The binder covers a largely helical surface of a winged helix-turn-helix transcriptional regulator from Streptomyces asoensis, where hydrophobic patches lie beside charged side chains.

Target sequence: MPGTRPALAQALREGPRRRRELRTAIGGISDKVLTEALRRLLASGLLERRAHPEVPPRVEYALTGLGRSLVEGPMAVLGRWAVEHGDELLEAQERAQERAHEREQERARERDQGRQQGRAGKAR

Starting binder, an 88-residue minibinder: SAAGLLYLDLVASASLEPEDLVGLAQTERLMVNGSGSRREKRPAIRVAVRAYRDDNLSVDDIVSLFRAMGIDVSREEVREAREEVRRE

Folding the sequences together gives this model.
Amino acid sequence: MPGTRPALAQALREGPRRRRELRTAIGGISDKVLTEALRRLLASGLLERRAHPEVPPRVEYALTGLGRSLVEGPMAVLGRWAVEHGDELLEAQERAQERAHEREQERARERDQGRQQGRAGKAR
Amino acid sequence: SAAGLLYLDLVASASLEPEDLVGLAQTERLMVNGSGSRREKRPAIRVAVRAYRDDNLSVDDIVSLFRAMGIDVSREEVREAREEVRRE
């Protein structure tokens, strides 16, 4: 169906998650990767910790308003664009890499030609 | 899901350079499709290598990240992308 939202935006709208729930759902994720991701998202204000006054306290992670705005705005747009233009993007990137390689080969030939001219002058 | 959280972190950590935007686009496309060729996976892996350069991640850490996002990558694919980025 056209206009299907990216899975990312849909998943993050499901509400707060405990760290244990995140780790279980991910399965096999390195603890280092998860810990650093949570730290960065908290530090940037995209995620917040919600502590509930229970015994023991229950801690959950949820998107902030800013985090939700990023997911629903630019990330959703990027996702739709990526689904529509993915093959075209790969092709464009490959052509740009080919042109960069050709320019490097041309520069190498120019250096060799300059060295040949210098060698010819020295040999005389 | 937790996959979304990890992709959000990648988006927030990546640069806005054109190659990184292409890599993010391919990552999301791979998450939606659930599969992809080596050619399709390469830009996605490269953006993660660059974004998390300072995290000192192992090859297995990066594999686990992609699997958590629903993208099956091999250790060899990750190793190759890391070497490519290092040469730049």

The binder's first helix lies against target Ile26, Leu41 and Met75. Its second follows the target from Leu78 to Gln93, and its third and fourth reach Arg40 and Val33, among others. Every structure and binding effect here is computed rather than measured. Each round mutates the running best, initially the starting binder.

## Round 1

Following V11F, how does the binder compare with the running best?

Result: It is predicted to bind better. In the binder's first helix, Val11 touches only target Met75, whereas Phe11 also reaches Leu70, Pro74 and Leu78. The aromatic ring probably covers hydrophobic surface that valine is too short to bury. V11F is carried forward.

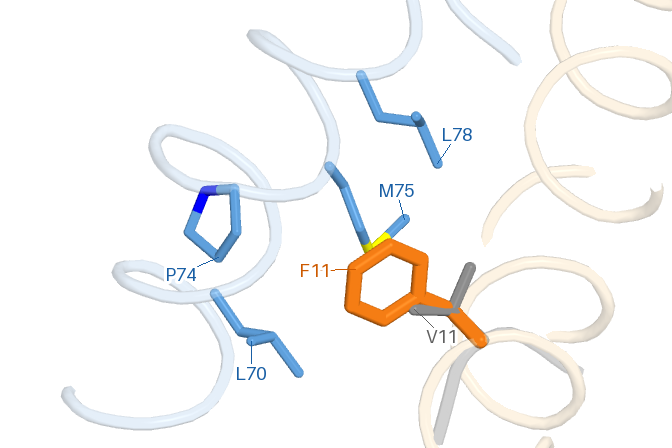
V11F beside target Leu70, Pro74, Met75 and Leu78, with the old side chain gray, the new one orange and target residues blue. In every panel, a dashed line is a polar contact in that particular model; the text follows the consensus of the predictions, so the two can differ.

## Round 2

How does L24V alter recognition of the target?

Result: Predicted recognition is essentially unchanged. Leu24, in the binder's second helix, grazes target Leu78, and Val24 rests against it. Either hydrophobic side chain seems adequate, and leucine stays.

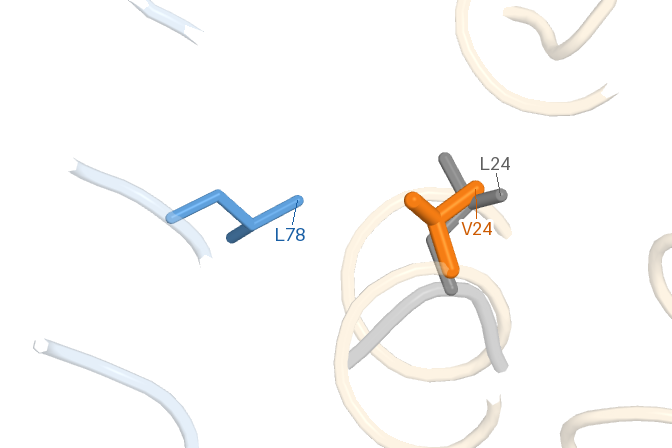
L24V beside target Leu78.

## Round 3

Could G4I, D9A and A25V together weaken the interaction?

Result: Yes, they are predicted to weaken it, and are dropped. Binder Ile4 sits more fully on target Leu8 than glycine does, and binder Val25 keeps target Trp81 while trading Leu78 for Ala82 and Leu89. Binder Ala9 still touches target Ala37 and Leu41 but loses aspartate's salt bridge to Arg40. That loss is a plausible cause, though the three mutations are not separated here.

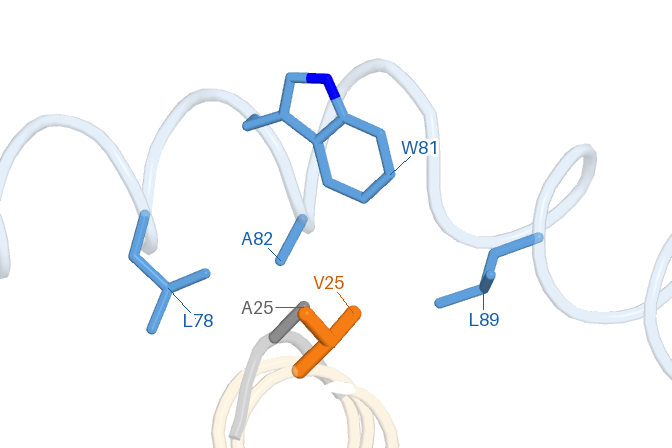
A25V among target Leu78, Trp81, Ala82 and Leu89.

## Round 4

What verdict would you give L6R?

Result: Strongly unfavourable; predicted binding falls sharply. Leu6, in the binder's first helix, nestles against target Ile26 and Ile29. With arginine, no reliable binding arrangement emerges, probably because a long, charged side chain is costly to bury against two isoleucines. Leucine stays.

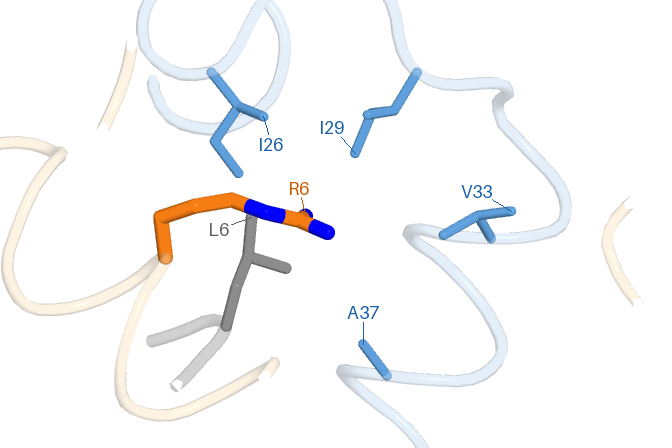
L6R near target Ile26, Ile29, Val33 and Ala37.

## Round 5

Should I prioritize a binder combining L6M, F11Y and L57P?

Result: No, deprioritize it; predicted binding falls. Binder Met6 keeps target Ile26 and Ile29 and adds Ala37, while binder Tyr11 meets the same residues as phenylalanine. In a binder loop, Pro57 gives up leucine's contact with target Lys32, and neighbouring Asn56 loses its backbone hydrogen bond to that lysine. Proline may distort the loop, or tyrosine's hydroxyl may suit the hydrophobic patch poorly; neither is tested alone.

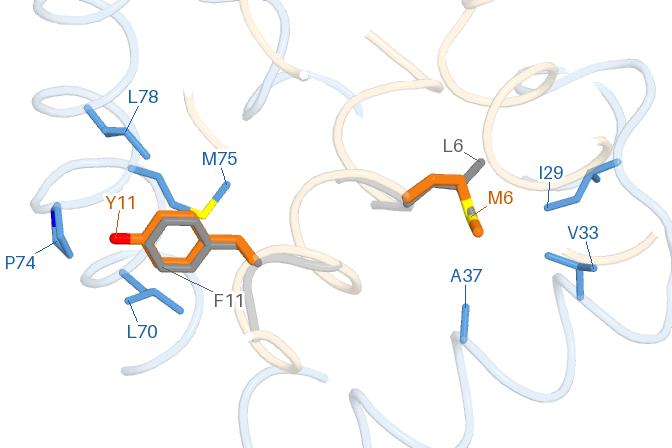
F11Y and L6M with target residues including Ile29, Ala37, Met75 and Leu78.

## Round 6

So if I introduce Q26M, E28F and D55S, does binding go down?

Result: No, it is predicted to go up. In the binder's second helix, Met26 replaces glutamine's hydrogen bond to the target Gly86 backbone with packing there, keeping Leu90. Binder Phe28 loses glutamate's hydrogen bond to the target Gly79 backbone but covers Gly79 and Val83. In the binder loop, Asp55 pairs with target Arg40 yet sits near the like-charged Glu36; Ser55 gives up the salt bridge and hydrogen-bonds to Glu36.

Added hydrophobic burial and less repulsion could both help, but the credit belongs to the set. All three are carried forward.

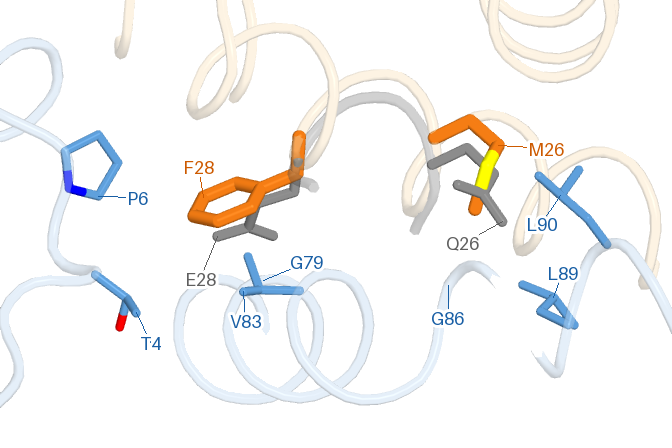
E28F and Q26M with target residues including Gly79, Val83, Gly86 and Leu90.

## Round 7

Following L6V, how does the binder compare with the running best?

Result: It is predicted to bind comparably. Binder Leu6 presses on target Ile29, which Val6 only brushes. Set beside L6R, this suggests that the site tolerates a smaller hydrophobic side chain far more readily than a positive charge. Leucine stays.

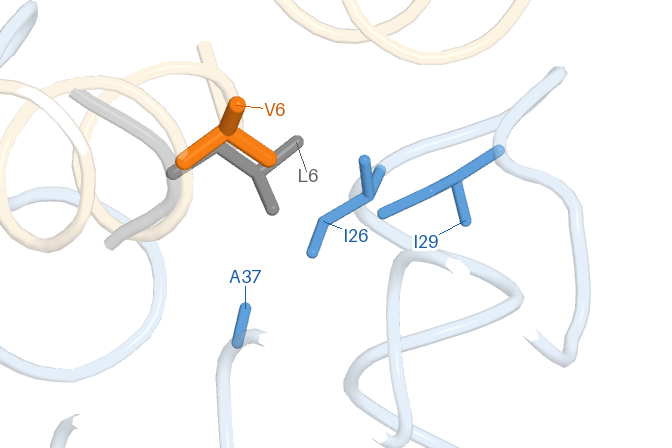
L6V near target Ile26, Ile29 and Ala37.

## Round 8

How do L16G, V22A and M26Q alter recognition?

Result: Predicted recognition hardly changes, so none is kept. Binder loop position 16 makes no lasting target contact either way. Binder Ala22 keeps target Leu89 but loses Gln93, and binder Gln26 trades packing on target Gly86 and Leu90 for its former hydrogen bond. This hints that methionine is not essential to round 6's gain, although the accompanying mutations could mask an effect.

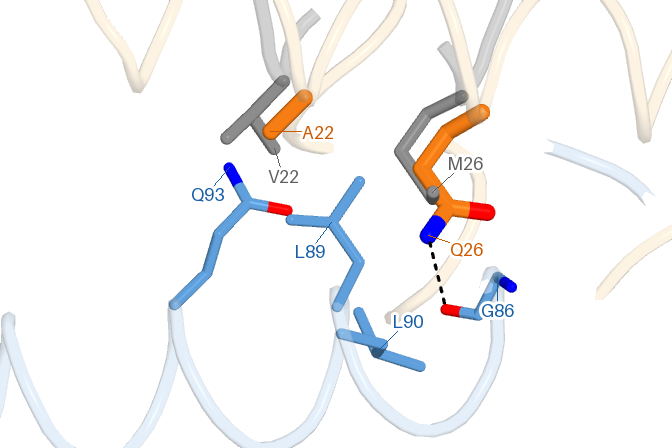
M26Q and V22A beside target Gly86, Leu89, Leu90 and Gln93.

## Round 9

Could D9R weaken the interaction?

Result: Yes, it is predicted to weaken it greatly. Binder Asp9 lies against target Ala37 and Leu41 and forms a salt bridge with Arg40. With Arg9, the complex cannot be modelled with confidence. Reversing the charge probably turns attraction into repulsion, and the extra bulk may add crowding. Aspartate stays.

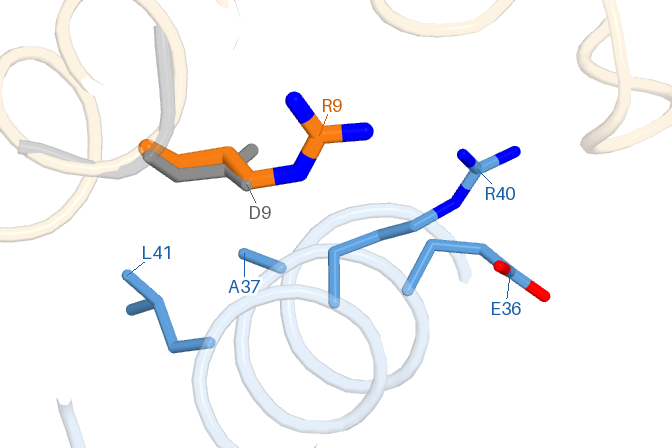
D9R near target Glu36, Ala37, Arg40 and Leu41.

## Round 10

What verdict would you give A3E?

Result: Neutral; predicted binding is flat. Ala3, in the binder's opening loop, has no consistent partner, while Glu3 forms a salt bridge with target Arg5. Such a pair may gain little if water competes for both charges. Alanine stays.

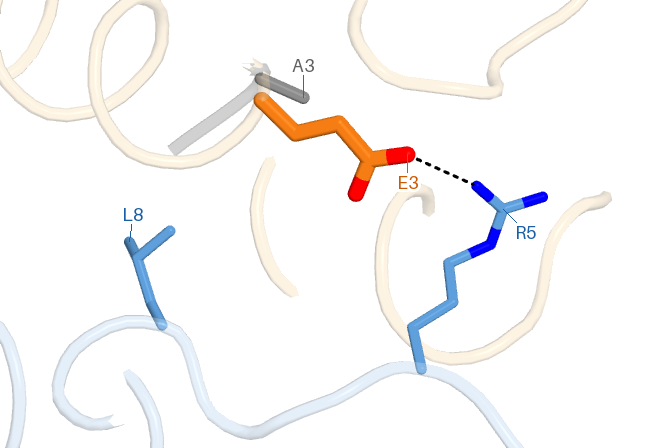
A3E near target Arg5 and Leu8.

## Round 11

Should I prioritize A51V, L57Q and L65I together?

Result: There is no particular reason to; predicted binding is about the same. In the binder's third helix, Val51 loses alanine's backbone hydrogen bond to target Arg40. Binder Gln57 only skims target Lys32 and Val33, where leucine packs, and binder Ile65 keeps leucine's contact with Val33. These positions appear tolerant, at least in combination. None of the mutations is kept.

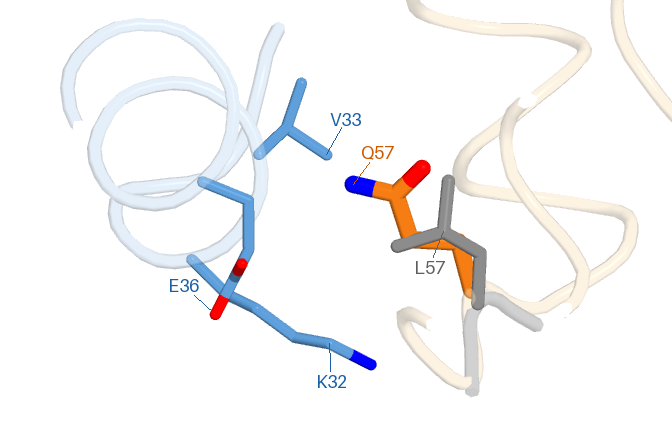
L57Q near target Lys32, Val33 and Glu36.

## Round 12

So if I introduce E40M, does binding go down?

Result: No, it is predicted to hold steady. In the binder's third helix, Glu40 and Met40 both merely graze target Leu90, probably too lightly for a hydrophobic replacement to matter. Glutamate stays.

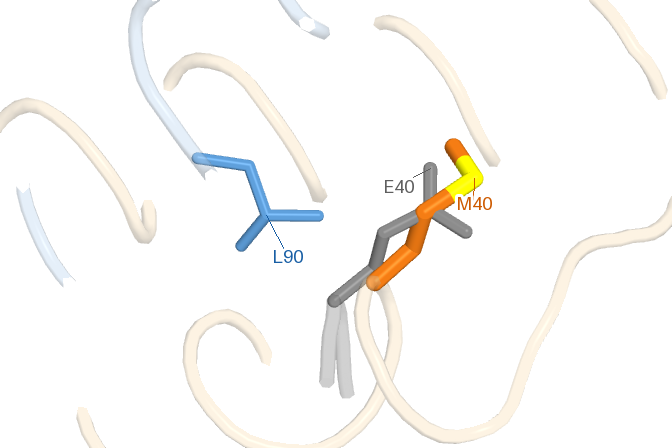
E40M near target Leu90.

## Round 13

Following S64M, how does the binder compare with the running best?

Result: Predicted binding is comparable. Ser64, in the binder's fourth helix, touches target Ile29 and hydrogen-bonds to the Ser30 backbone. Met64 loses both and just brushes target Gly28. Binder Asp61 gains a salt bridge with target Lys32, which may compensate. Serine stays.

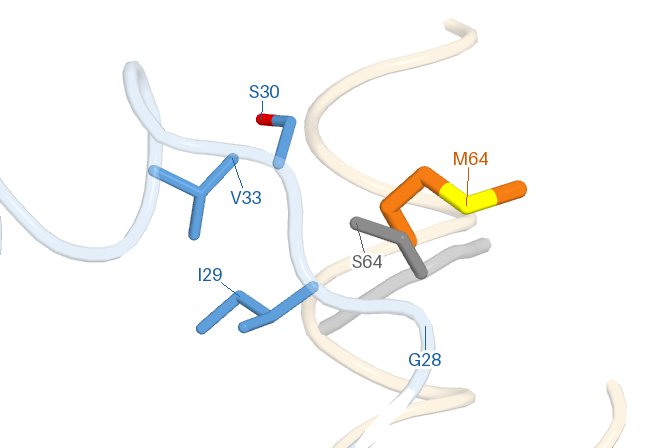
S64M near target Gly28, Ile29, Ser30 and Val33.

## Round 14

How does L24V alter recognition with round 6's mutations in place?

Result: Predicted recognition is again essentially unchanged. Binder Leu24 and Val24 both rest on target Leu78, so leucine's extra length seems to offer little. The running best stands.

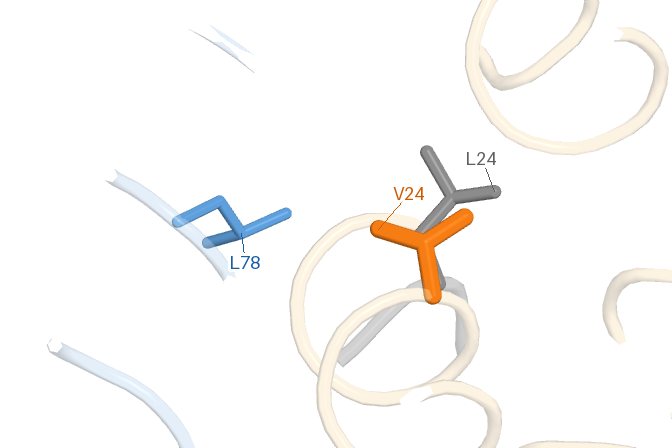
L24V against target Leu78.

## Round 15

Could L6I, D9I and F11I together weaken the interaction?

Result: Yes, a large loss is predicted, and they are dropped. In the running best, binder Leu6 meets target Ile29, binder Asp9 pairs with target Arg40, and binder Phe11 covers target Pro74, Met75 and Leu78. The mutant has no dependable modelled placement. Losing both the salt bridge and the ring is a likely cause, and three beta-branched residues may also strain the first helix, but no single mutation can be blamed.

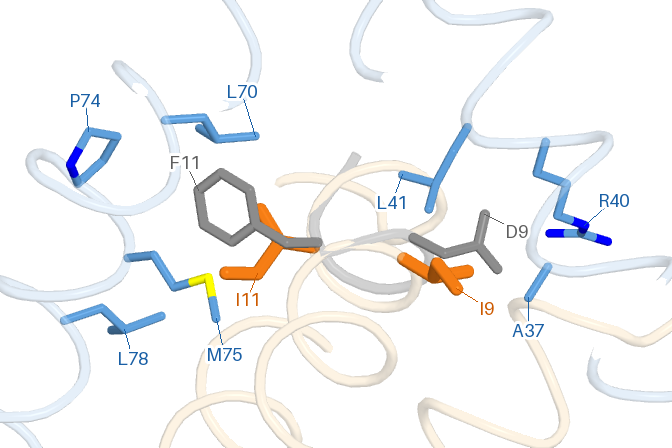
D9I and F11I with target residues including Arg40, Leu41, Met75 and Leu78.

## Round 16

What verdict would you give A68G?

Result: Favourable; predicted binding goes up. Ala68, in the binder's fourth helix, packs against target Ile26 and Ile29, while Gly68 only lightly touches these and Gly27. Binder Arg67 now reaches target Gly28, and binder Asp61 pairs with target Lys32, though that pair also forms in rounds without a gain. Removing the methyl group may let the helix settle differently, but the contacts offer no clear explanation. A68G is carried forward.

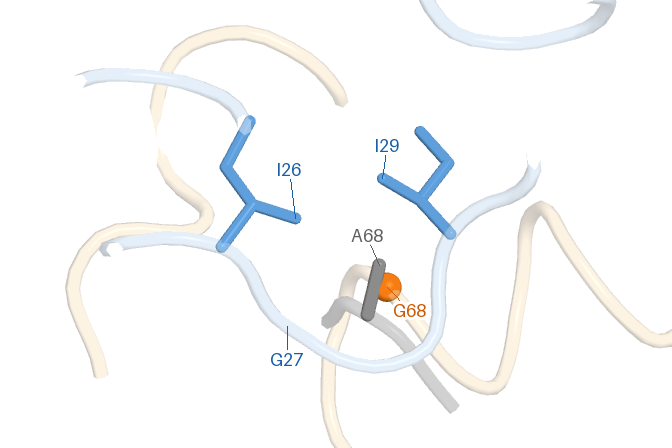
A68G beside target Ile26, Gly27 and Ile29.

## Round 17

Should I prioritize V32E?

Result: Not particularly; predicted binding is unchanged. Val32, in the binder's second helix, has no stable target contact, and Glu32 only skims target Pro2, Gly3 and Thr4, none of which offers a charged side chain. Valine stays.

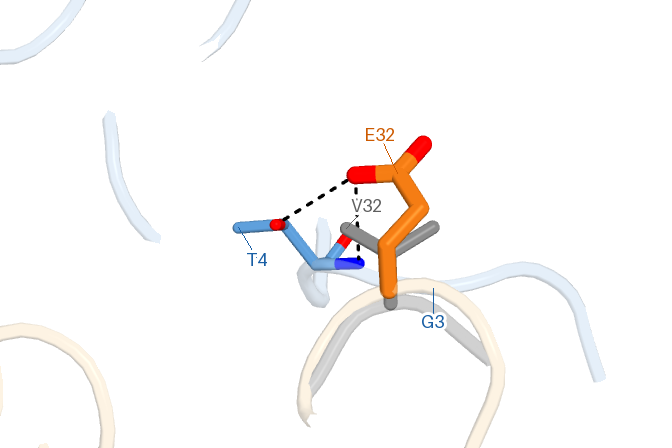
V32E near target Gly3 and Thr4.

## Round 18

So if I introduce L21V, does binding go down?

Result: No, it is expected to hold steady. Leu21, in the binder's second helix, makes no regular contact with the target, and Val21 just grazes target Leu78. The position seems peripheral, and leucine stays.

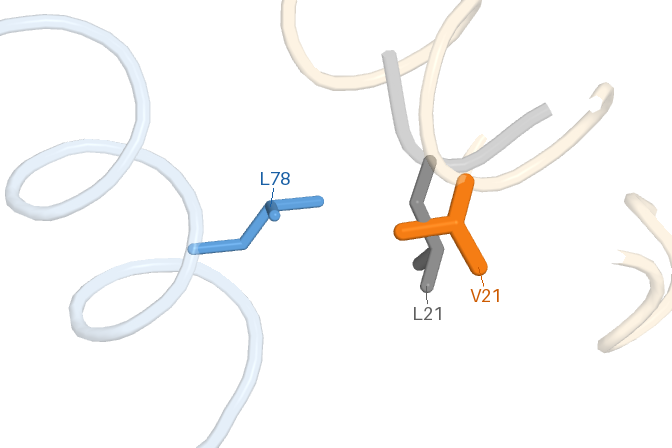
L21V near target Leu78.

## Round 19

Following A25V alone, how does the binder compare with the running best?

Result: It is predicted to bind comparably, so alanine stays. Binder Ala25 touches target Ala82, and Val25 adds Leu78, Trp81 and Leu89. Meanwhile binder Met26 loses target Gly86 and binder Leu5 loses target Leu41, perhaps offsetting the added packing. This points toward G4I or D9A as the problem in round 3, although the surrounding binder has since changed.

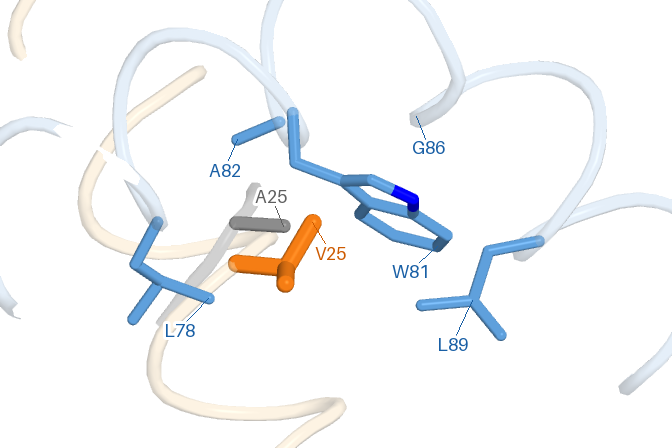
A25V among target Leu78, Trp81, Ala82, Gly86 and Leu89.

## What the target wants

The overall best comes from round 16. It carries V11F, Q26M, E28F, D55S and A68G, and is predicted to bind far better than the starting binder.

Final sequence: SAAGLLYLDLFASASLEPEDLVGLAMTFRLMVNGSGSRREKRPAIRVAVRAYRDSNLSVDDIVSLFRGMGIDVSREEVREAREEVRRE

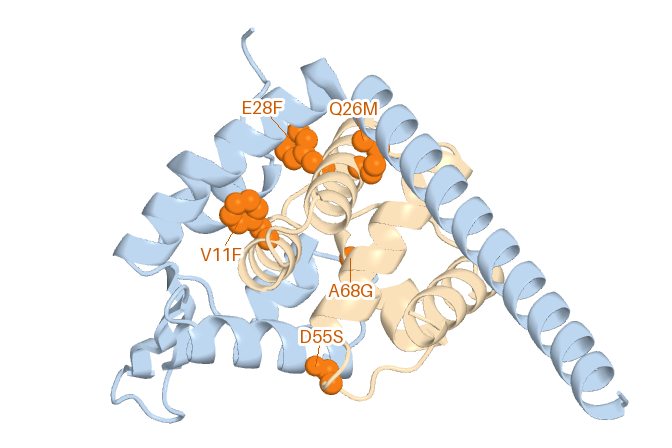
The final complex, with the target pale blue, the binder pale orange and side chains that differ from the start as orange spheres.

The predictions favor an interface anchored by the binder's first helix: a hydrophobic residue at 6 facing target Ile26 and Ile29, aspartate at 9 paired with target Arg40, and phenylalanine at 11 across target Leu70, Pro74, Met75 and Leu78. Binder Leu5 and Leu8 add hydrophobic contacts around target Leu41, though neither is varied.

They also favor glycine at binder position 68 and, as a set, Met26, Phe28 and Ser55, which place hydrophobic side chains on the target helix around Val83 and a neutral hydrogen-bond donor beside target Glu36. Binder positions 3, 21, 24, 25, 32, 40 and 64 tolerate the substitutions tried, and new contacts there bring no clear predicted gain.

Above all, the predictions argue against arginine at binder positions 6 and 9. More tentatively, they discourage replacing Asp9 or Phe11, or putting proline at 57, since those combinations are all predicted to bind worse.